# Shaping a minibinder against a DUF3227 protein

A phenylalanine lay at the heart of the site, among hydrophobic side chains and small glycines on a mostly helical surface. It belonged to the target, a DUF3227 domain-containing protein from the TACK group of archaea. All structures and binding outcomes described here were predicted by computation, and none was measured.

Target sequence: MEYSTLRKVIKDSIESGLSVLGDGPKDAIITHFLKRYRLRSLEDVAEYSKEFEEFLKLVFGAGAMYLLKAIVKKMFENLDLEYISTEMSFSEAVSEVRKMVKPIR

Starting binder, 89 residues: SEEEEEEEEEEEEEEEEEFIDGLKDLPPELQEELREKGDPEEIRELIKELREHKRQLKAAGPEENAEDIQDNSAFINFLKKFLKKIESQ

Predicted structure:
């Protein structure tokens, strides 16, 4: 799998997970996250997954865990990976799927 | 049933006191944008779906699904507070 594909999968999974609130709240949260961390694209979460996780906890408090787990599940589905119900955080899950990127020679 | 829904609402109100919500510490701009853009009917429907899922988790095994039940309840409590902010214009 190419890294650019993984970055897009992460973005799509986040958008899908947040869309349960409606597109308006989803866009507001994403826009504010990107501004807070000076990022150009939601795809950058591939390199800033811990920051995204912390931001979601800031927005949703304890409820963030529900959304983070839904995002991880969607990410694994989009990669055709078996979702193993382990106690894996969002940042740990991103780290694991990044290991599946084809090495560049 | 209507009686079953009333019992769940009472339980959720007790659980609300146990959870620290996130909305109060957000930047004011984001808080206002969320309130402006949130749709109360969509949020109510989401809460209803989450209550059904919580019932399924409890039926499947309350001890083995305890974390998922807790995460579900925390998200419902956030949504209830969010809904109150949207409607308190």

That residue, target Phe60, met Phe75 and Phe78 of binder helix 4, whose Glu67, Asp68 and Asp71 formed salt bridges with target Lys69. Binder helix 2 covered the target from Gly24 to His32, and helix 3 reached target Val20, Leu21 and Tyr66.

Each mutant was made from and compared with the baseline, meaning the best design up to that point. Residues below belong to the binder unless identified as the target's.

## Gly22Asn, Leu23Phe, Glu29Lys and Leu34Asn

These swaps were predicted to diminish binding greatly, and the starting design remained the baseline. No reliable bound arrangement emerged. Of the original residues, only Leu34 in helix 2 had been well packed, against target Pro25 and Ile29. A polar asparagine may have suited that greasy patch poorly, although its effect was not isolated.

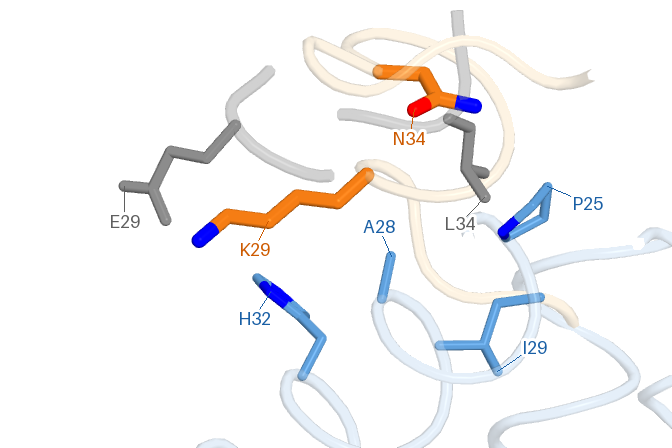
Leu34Asn and Glu29Lys overlaid on the earlier pose, with old side chains gray, new ones orange, and target Pro25, Ala28, Ile29 and His32 blue. Only one of the repeated predictions is pictured each time, with dashes for its possible hydrogen bonds; the description keeps to bonds found in a majority of the models.

## Leu23Thr, Glu29His, Glu67Tyr and Phe78Met

The mutant was predicted to destabilize the complex severely, and it could not be placed with confidence. In helix 4, tyrosine removed the charge that Glu67 had paired with target Lys69, while methionine replaced the ring resting on target Phe60. Either loss could have mattered; positions 23 and 29 had only grazed the target.

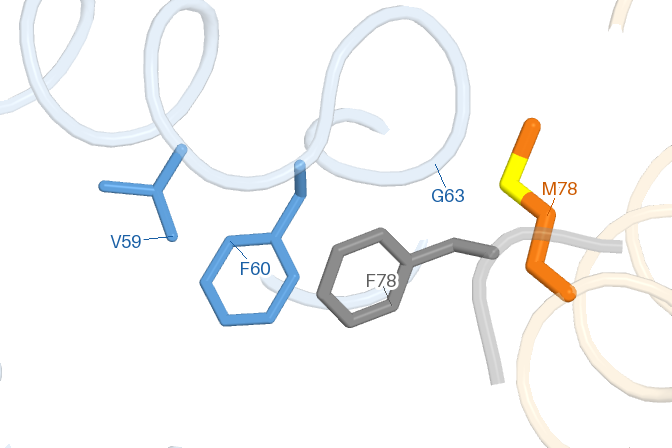
Phe78Met overlaid on the earlier pose, beside target Val59, Phe60 and Gly63.

## Leu26Ile, Leu34Ala, Leu50Phe and Phe75Met

This set was predicted to be very harmful, leaving no dependable model of the complex. All the original residues had made nonpolar contacts: Leu26 with target Leu58 and Val59, Leu34 with target Pro25 and Ile29, Leu50 with target Tyr66, and Phe75 around target Phe60. The replacements were also nonpolar, which suggested that shape mattered as well as hydrophobicity.

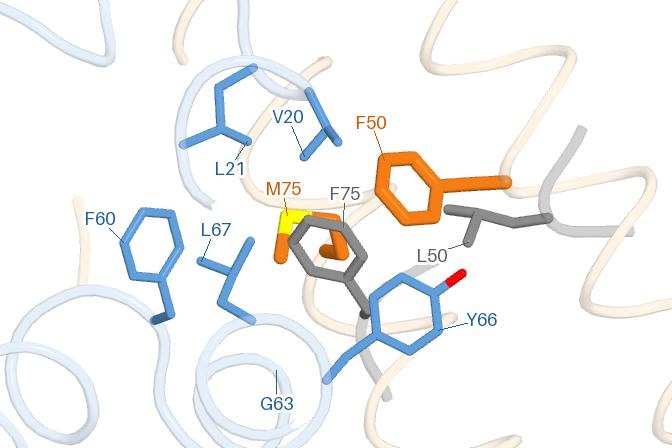
Phe75Met and Leu50Phe with target Val20, Leu21, Phe60, Gly63, Tyr66 and Leu67.

## Lys37Leu

Lys37Leu alone was predicted to boost binding greatly, and the mutant became the baseline. Lysine in helix 2 had lain against target Gly24; leucine covered both that glycine and target Pro25. Neither offers a charge for lysine to pair with, so a compact nonpolar side chain was plausibly easier to bury. Elsewhere, Phe19 gained contact with target Ala62, and Glu67 no longer sat near the like charge of target Glu87.

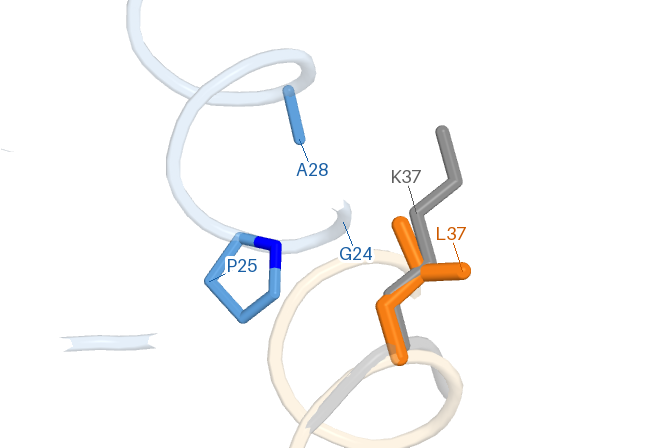
Lys37Leu beside target Gly24, Pro25 and Ala28.

## Leu23Gln, Asp25Ser, Glu33Arg and Leu37Val

Together these swaps were predicted to be harmless, but they brought no gain and were not kept. Valine still covered target Gly24 and Pro25, consistent with a nonpolar preference at position 37. Arg33 lost the hydrogen bond from Glu33 to target His32, while Phe75 gained contact with target Leu21. Loop positions 23 and 25 stayed peripheral.

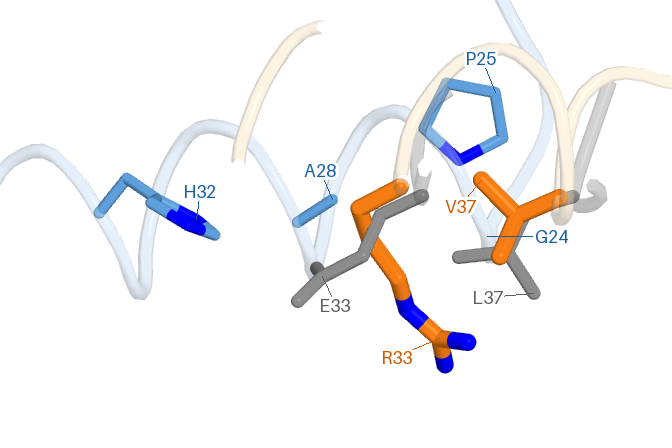
Leu37Val and Glu33Arg with target Gly24, Pro25, Ala28 and His32.

## Phe19Leu, Leu30Phe, Glu33His and Ala74Val

Binding was predicted to diminish sharply, and the binder's position became uncertain. Phe19 and Ala74 had both touched target Ala62, Leu30 had rested on target Ala28 and His32, and Glu33 had hydrogen-bonded to that histidine. Valine may have crowded the close approach of helix 4, but no single swap could be blamed.

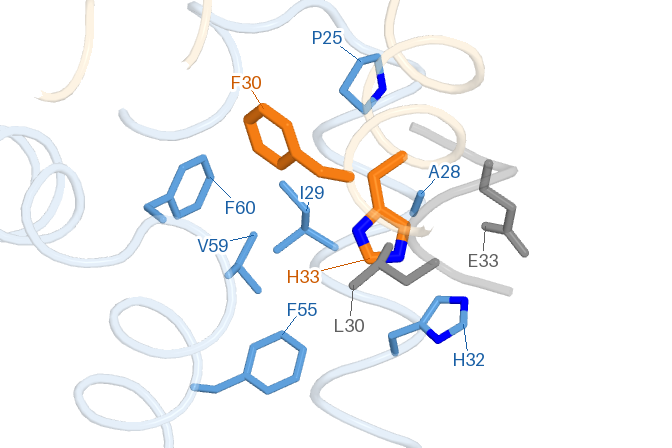
Leu30Phe and Glu33His overlaid on the earlier pose, near target Ala28, Ile29, His32, Phe55 and Val59.

## Leu30Phe, Leu46Thr, His53Glu and Phe78Trp

This combination was predicted to stabilize the complex, and all four swaps entered the baseline. Phe30 kept leucine's contacts and reached farther, to target Ile29, Phe55 and Val59. In helix 3, Thr46 stayed against target Val20 and added a hydrogen bond to its backbone, while Glu53 hydrogen-bonded to target Tyr66 where histidine had made no lasting contact.

Trp78 remained on target Phe60 and bonded to the backbone of target Val59, as an indole NH can and a phenyl ring cannot. Every swap added a contact, so the credit could not be divided. Leu30Phe had also appeared in the previous mutant, a reminder that a group's outcome says little about each member.

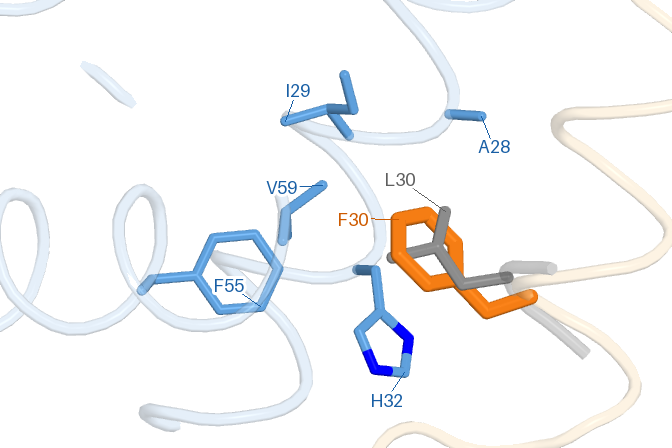
Leu30Phe among target Ala28, Ile29, His32, Phe55 and Val59.

## Phe30Leu, Glu42Ser, Glu53His and Asp71Trp

These swaps were predicted to be strongly harmful, with no trustworthy binding geometry. The reversions removed the ring at position 30 and the glutamate bonded to target Tyr66. Tryptophan also put a bulky neutral group where Asp71 had fitted against target Met65 and Tyr66 and paired with target Lys69. Several losses may have added up.

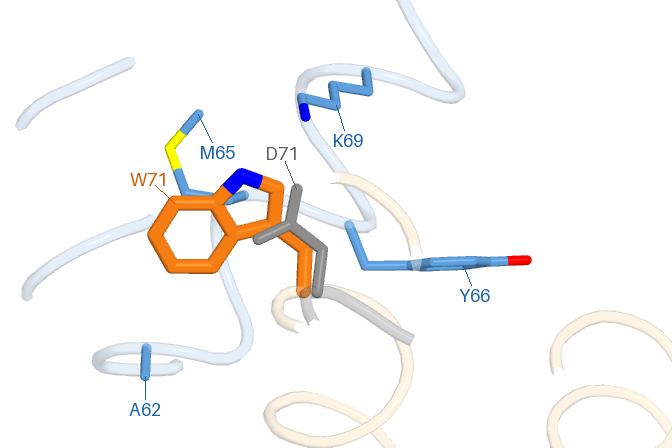
Asp71Trp overlaid on the earlier pose, near target Ala62, Met65, Tyr66 and Lys69.

## Glu42Met, Glu53Met, Glu67Asp and Leu79Gln

The mutant was predicted to diminish binding and was set aside. Met42 lay more fully on target Leu21 and Gly22 than glutamate had, but Ile43 lost its hold on that leucine. Met53 touched target Tyr66 without a hydrogen bond, and the shorter Asp67 lost the salt bridge to target Lys69. Position 79 stayed marginal. The lost polar contacts may have outweighed the new packing.

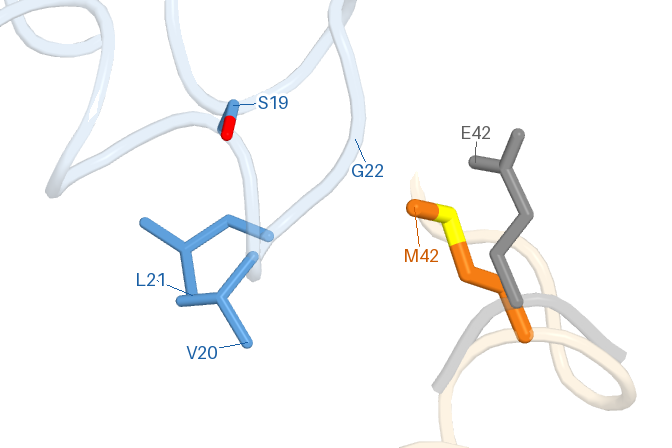
Glu42Met beside target Ser19, Val20, Leu21 and Gly22.

## Glu29Asp, Glu33Asp, Glu42Phe and Lys85Leu

This set was predicted to be helpful and was carried forward whole. Where Glu42 had only brushed the surface, phenylalanine spread over target Val20, Leu21 and Gly22, an uncharged patch likely to suit a flat ring. In helix 2, Asp29 formed a salt bridge with target Lys35 and Asp33 a hydrogen bond with target His32, both absent from the preceding baseline. Leu85 made no lasting contact, and Phe82 newly met target Pro25. Any of the new contacts could have contributed.

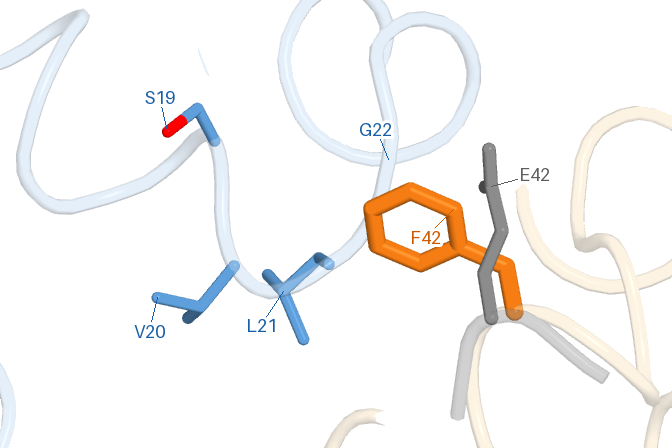
Glu42Phe beside target Ser19, Val20, Leu21 and Gly22.

## Leu34Ala

On its own, Leu34Ala was predicted to destabilize the complex, so leucine stayed. It had rested on target Pro25, whereas alanine made no lasting contact. Nearby Phe30 also traded target Phe55 for target Ala28. Leucine's bulk therefore seemed both to cover the proline and to help position the neighbouring ring.

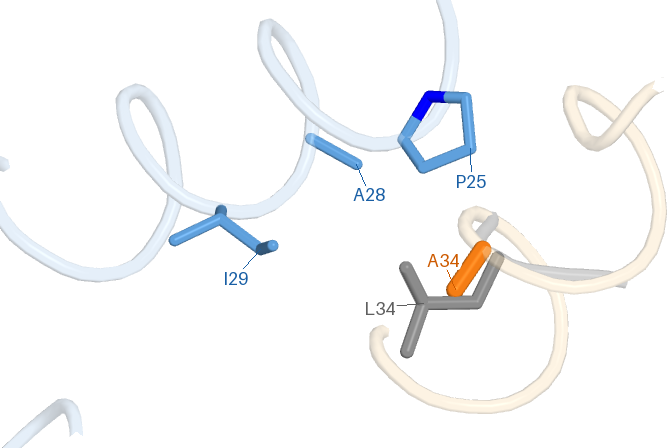
Leu34Ala with target Pro25, Ala28 and Ile29.

## Phe30His, Leu34Val, Phe42Gln and Asp71Gln

Predicted binding diminished steeply, and no convincing complex was obtained. The mutant put polar groups in place of the rings lying on target Phe55 and target Leu21, shortened the side chain over target Pro25, and neutralized a partner of target Lys69. Loss of hydrophobic cover was a plausible cause, though the swaps could not be separated.

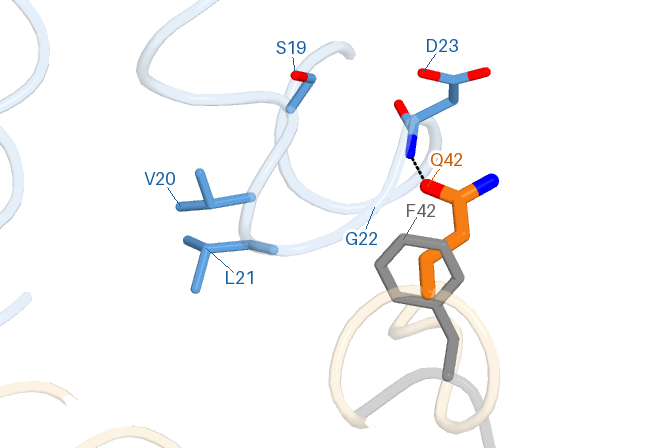
Phe42Gln near target Ser19, Val20, Leu21, Gly22 and Asp23.

## Leu26Val, Asp33Thr, Ile43Met and Phe75Leu

The complex was predicted to be greatly destabilized. Phe75 had filled a pocket lined by target Val20, Leu21, Phe60, Gly63, Tyr66 and Leu67, but leucine reached only target Tyr66 and Leu67. Val26 and Met43 made just glancing contact, and Thr33 lost the hydrogen bond to target His32. An underfilled pocket was probably part of a wider loss of fit.

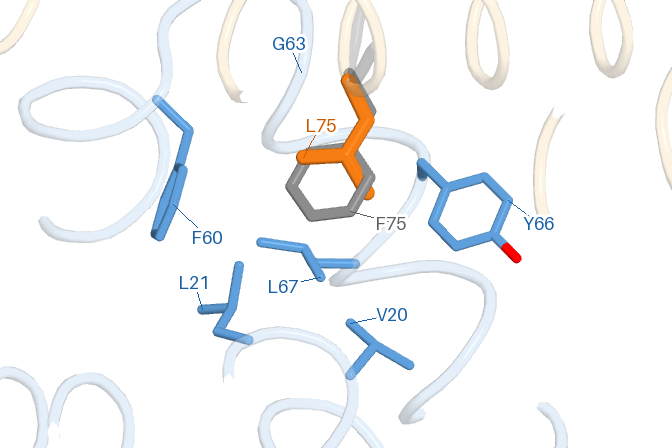
Phe75Leu among target Val20, Leu21, Phe60, Gly63, Tyr66 and Leu67.

## Glu53Arg, Glu67Trp, Trp78Gln and Leu79Trp

These swaps were predicted to be highly harmful, and the binder found no well-defined position. They replaced the acidic partners of target Tyr66 and Lys69 and removed the indole from target Phe60. A large ring at position 79, where leucine had only skimmed target Leu21, may also have been hard to accommodate.

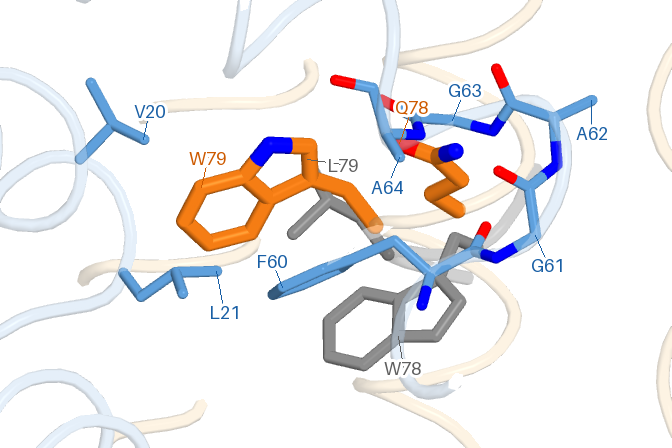
Trp78Gln and Leu79Trp overlaid on the earlier pose, near target Val20, Leu21 and Phe60 through Ala64.

## Glu5Asp

Glu5Asp was predicted to leave binding essentially unchanged, and the baseline stood. Neither acid at this helix 1 position engaged the target, so shortening it had no evident contact to alter.

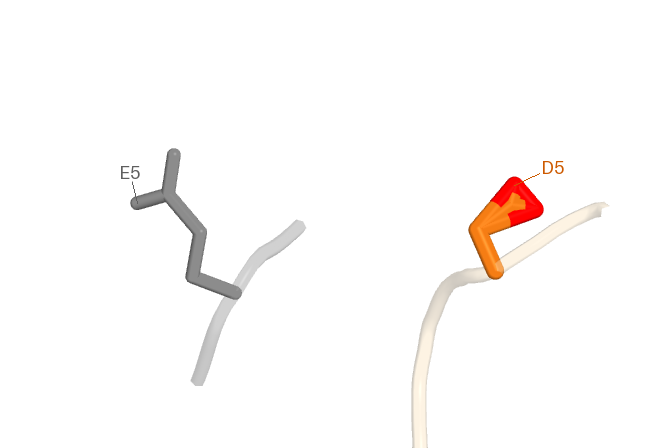
Glu5Asp with the old binder overlaid on the new pose and no target residue near enough to draw.

## Asp71Glu

Lengthening this helix 4 acid was predicted to be harmless, though no improvement, and aspartate was retained. Glutamate kept the salt bridge to target Lys69 and the contact with target Met65, leaning on the lysine in place of target Tyr66. With the charge preserved, the exact length seemed to matter little.

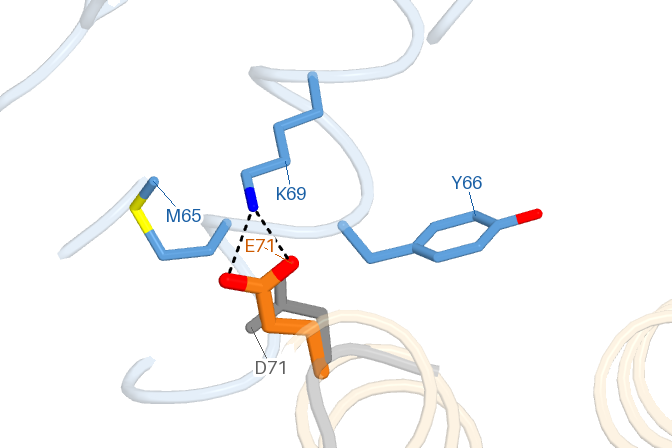
Asp71Glu with target Met65, Tyr66 and Lys69.

## Leu26Phe, Leu37Ile, Glu53Gln and Phe82Leu

The mutant was predicted to diminish binding. Phe26 added contact with target Phe55, Ile37 covered target Gly24 and Pro25, and Gln53 still hydrogen-bonded to target Tyr66. However, Leu82 fell short of target Pro25, Asp29 lost its salt bridge to target Lys35, and Ile43 came off target Leu21. The local gains apparently failed to offset these losses.

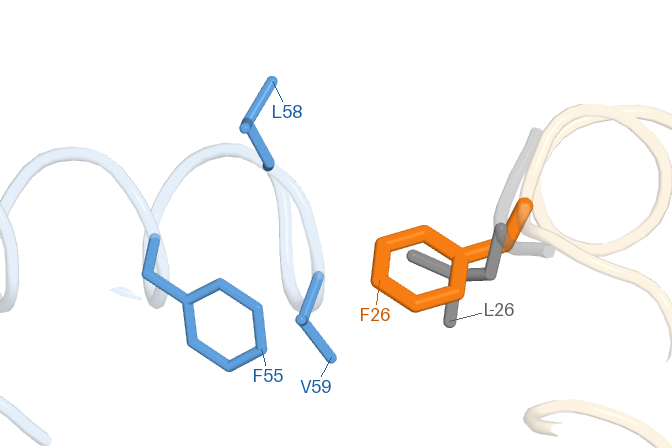
Leu26Phe beside target Phe55, Leu58 and Val59.

## Ile43Leu, Glu53Asn, Phe75Val and Phe82Ile

Together these were predicted to destabilize the complex severely. Within the pocket, Val75 retained only target Gly63 and Tyr66. Asn53 lost the hydrogen bond to that tyrosine, Ile82 left target Pro25, and Leu43 scarcely met target Leu21. Once again a smaller residue at position 75 accompanied a large predicted loss, though never as a lone swap.

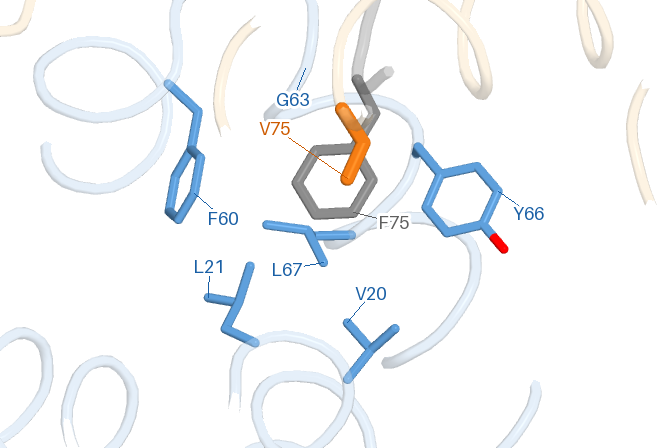
Phe75Val among target Val20, Leu21, Phe60, Gly63, Tyr66 and Leu67.

## Glu17Ala

This swap was predicted to be neutral and was not adopted. Position 17 lay in a loop, where neither glutamate nor alanine held any lasting contact with the target.

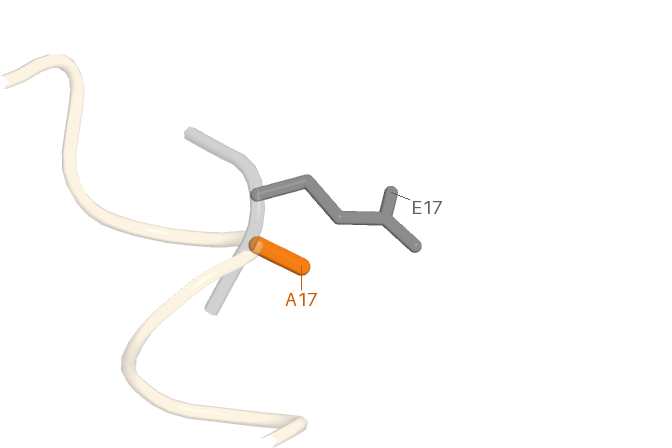
Glu17Ala, with no target residue near enough to draw.

## The final design and what the target wanted

The best design carried Glu29Asp, Leu30Phe, Glu33Asp, Lys37Leu, Glu42Phe, Leu46Thr, His53Glu, Phe78Trp and Lys85Leu. Together they were predicted to boost binding greatly over the start, with a confidently modelled interface.

Final binder: SEEEEEEEEEEEEEEEEEFIDGLKDLPPDFQEDLRELGDPEFIRETIKELREEKRQLKAAGPEENAEDIQDNSAFINWLKKFLKLIESQ

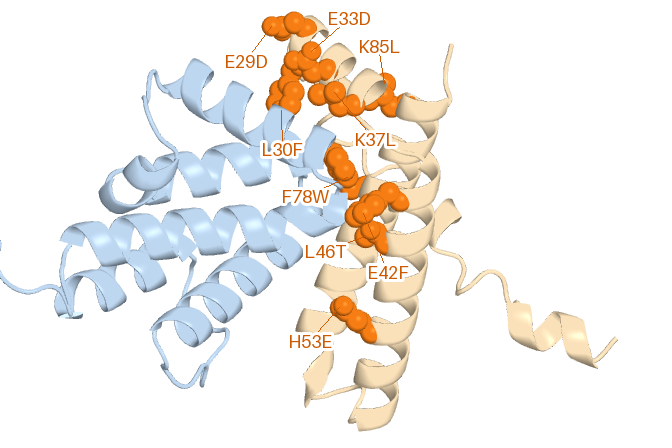
The whole final complex, with the target pale blue, the binder pale orange and side chains that differ from the start as orange spheres.

The predictions favored a broad hydrophobic face. The clearest evidence came from single swaps: leucine was preferred to lysine at position 37, over target Gly24, and to alanine at position 34, on target Pro25. Grouped swaps pointed to aromatic rings, with Phe75 in the pocket beside target Phe60, Trp78 on that same residue, Phe30 against target Ile29 and Phe55, Phe42 over target Val20 to Gly22, and Phe82 on target Pro25. Leu26 and Ile43 supplied aliphatic packing alongside them.

Around this face, the favored designs placed acids at positions 67, 68 and 71 for target Lys69 and at 29 for target Lys35. They also offered hydrogen bonds from Asp33 to target His32, Thr46 to the backbone of target Val20, and Glu53 to target Tyr66. The predictions disfavored mutants that shrank the aromatic residues, made the hydrophobic face polar, or removed acids near target Lys69.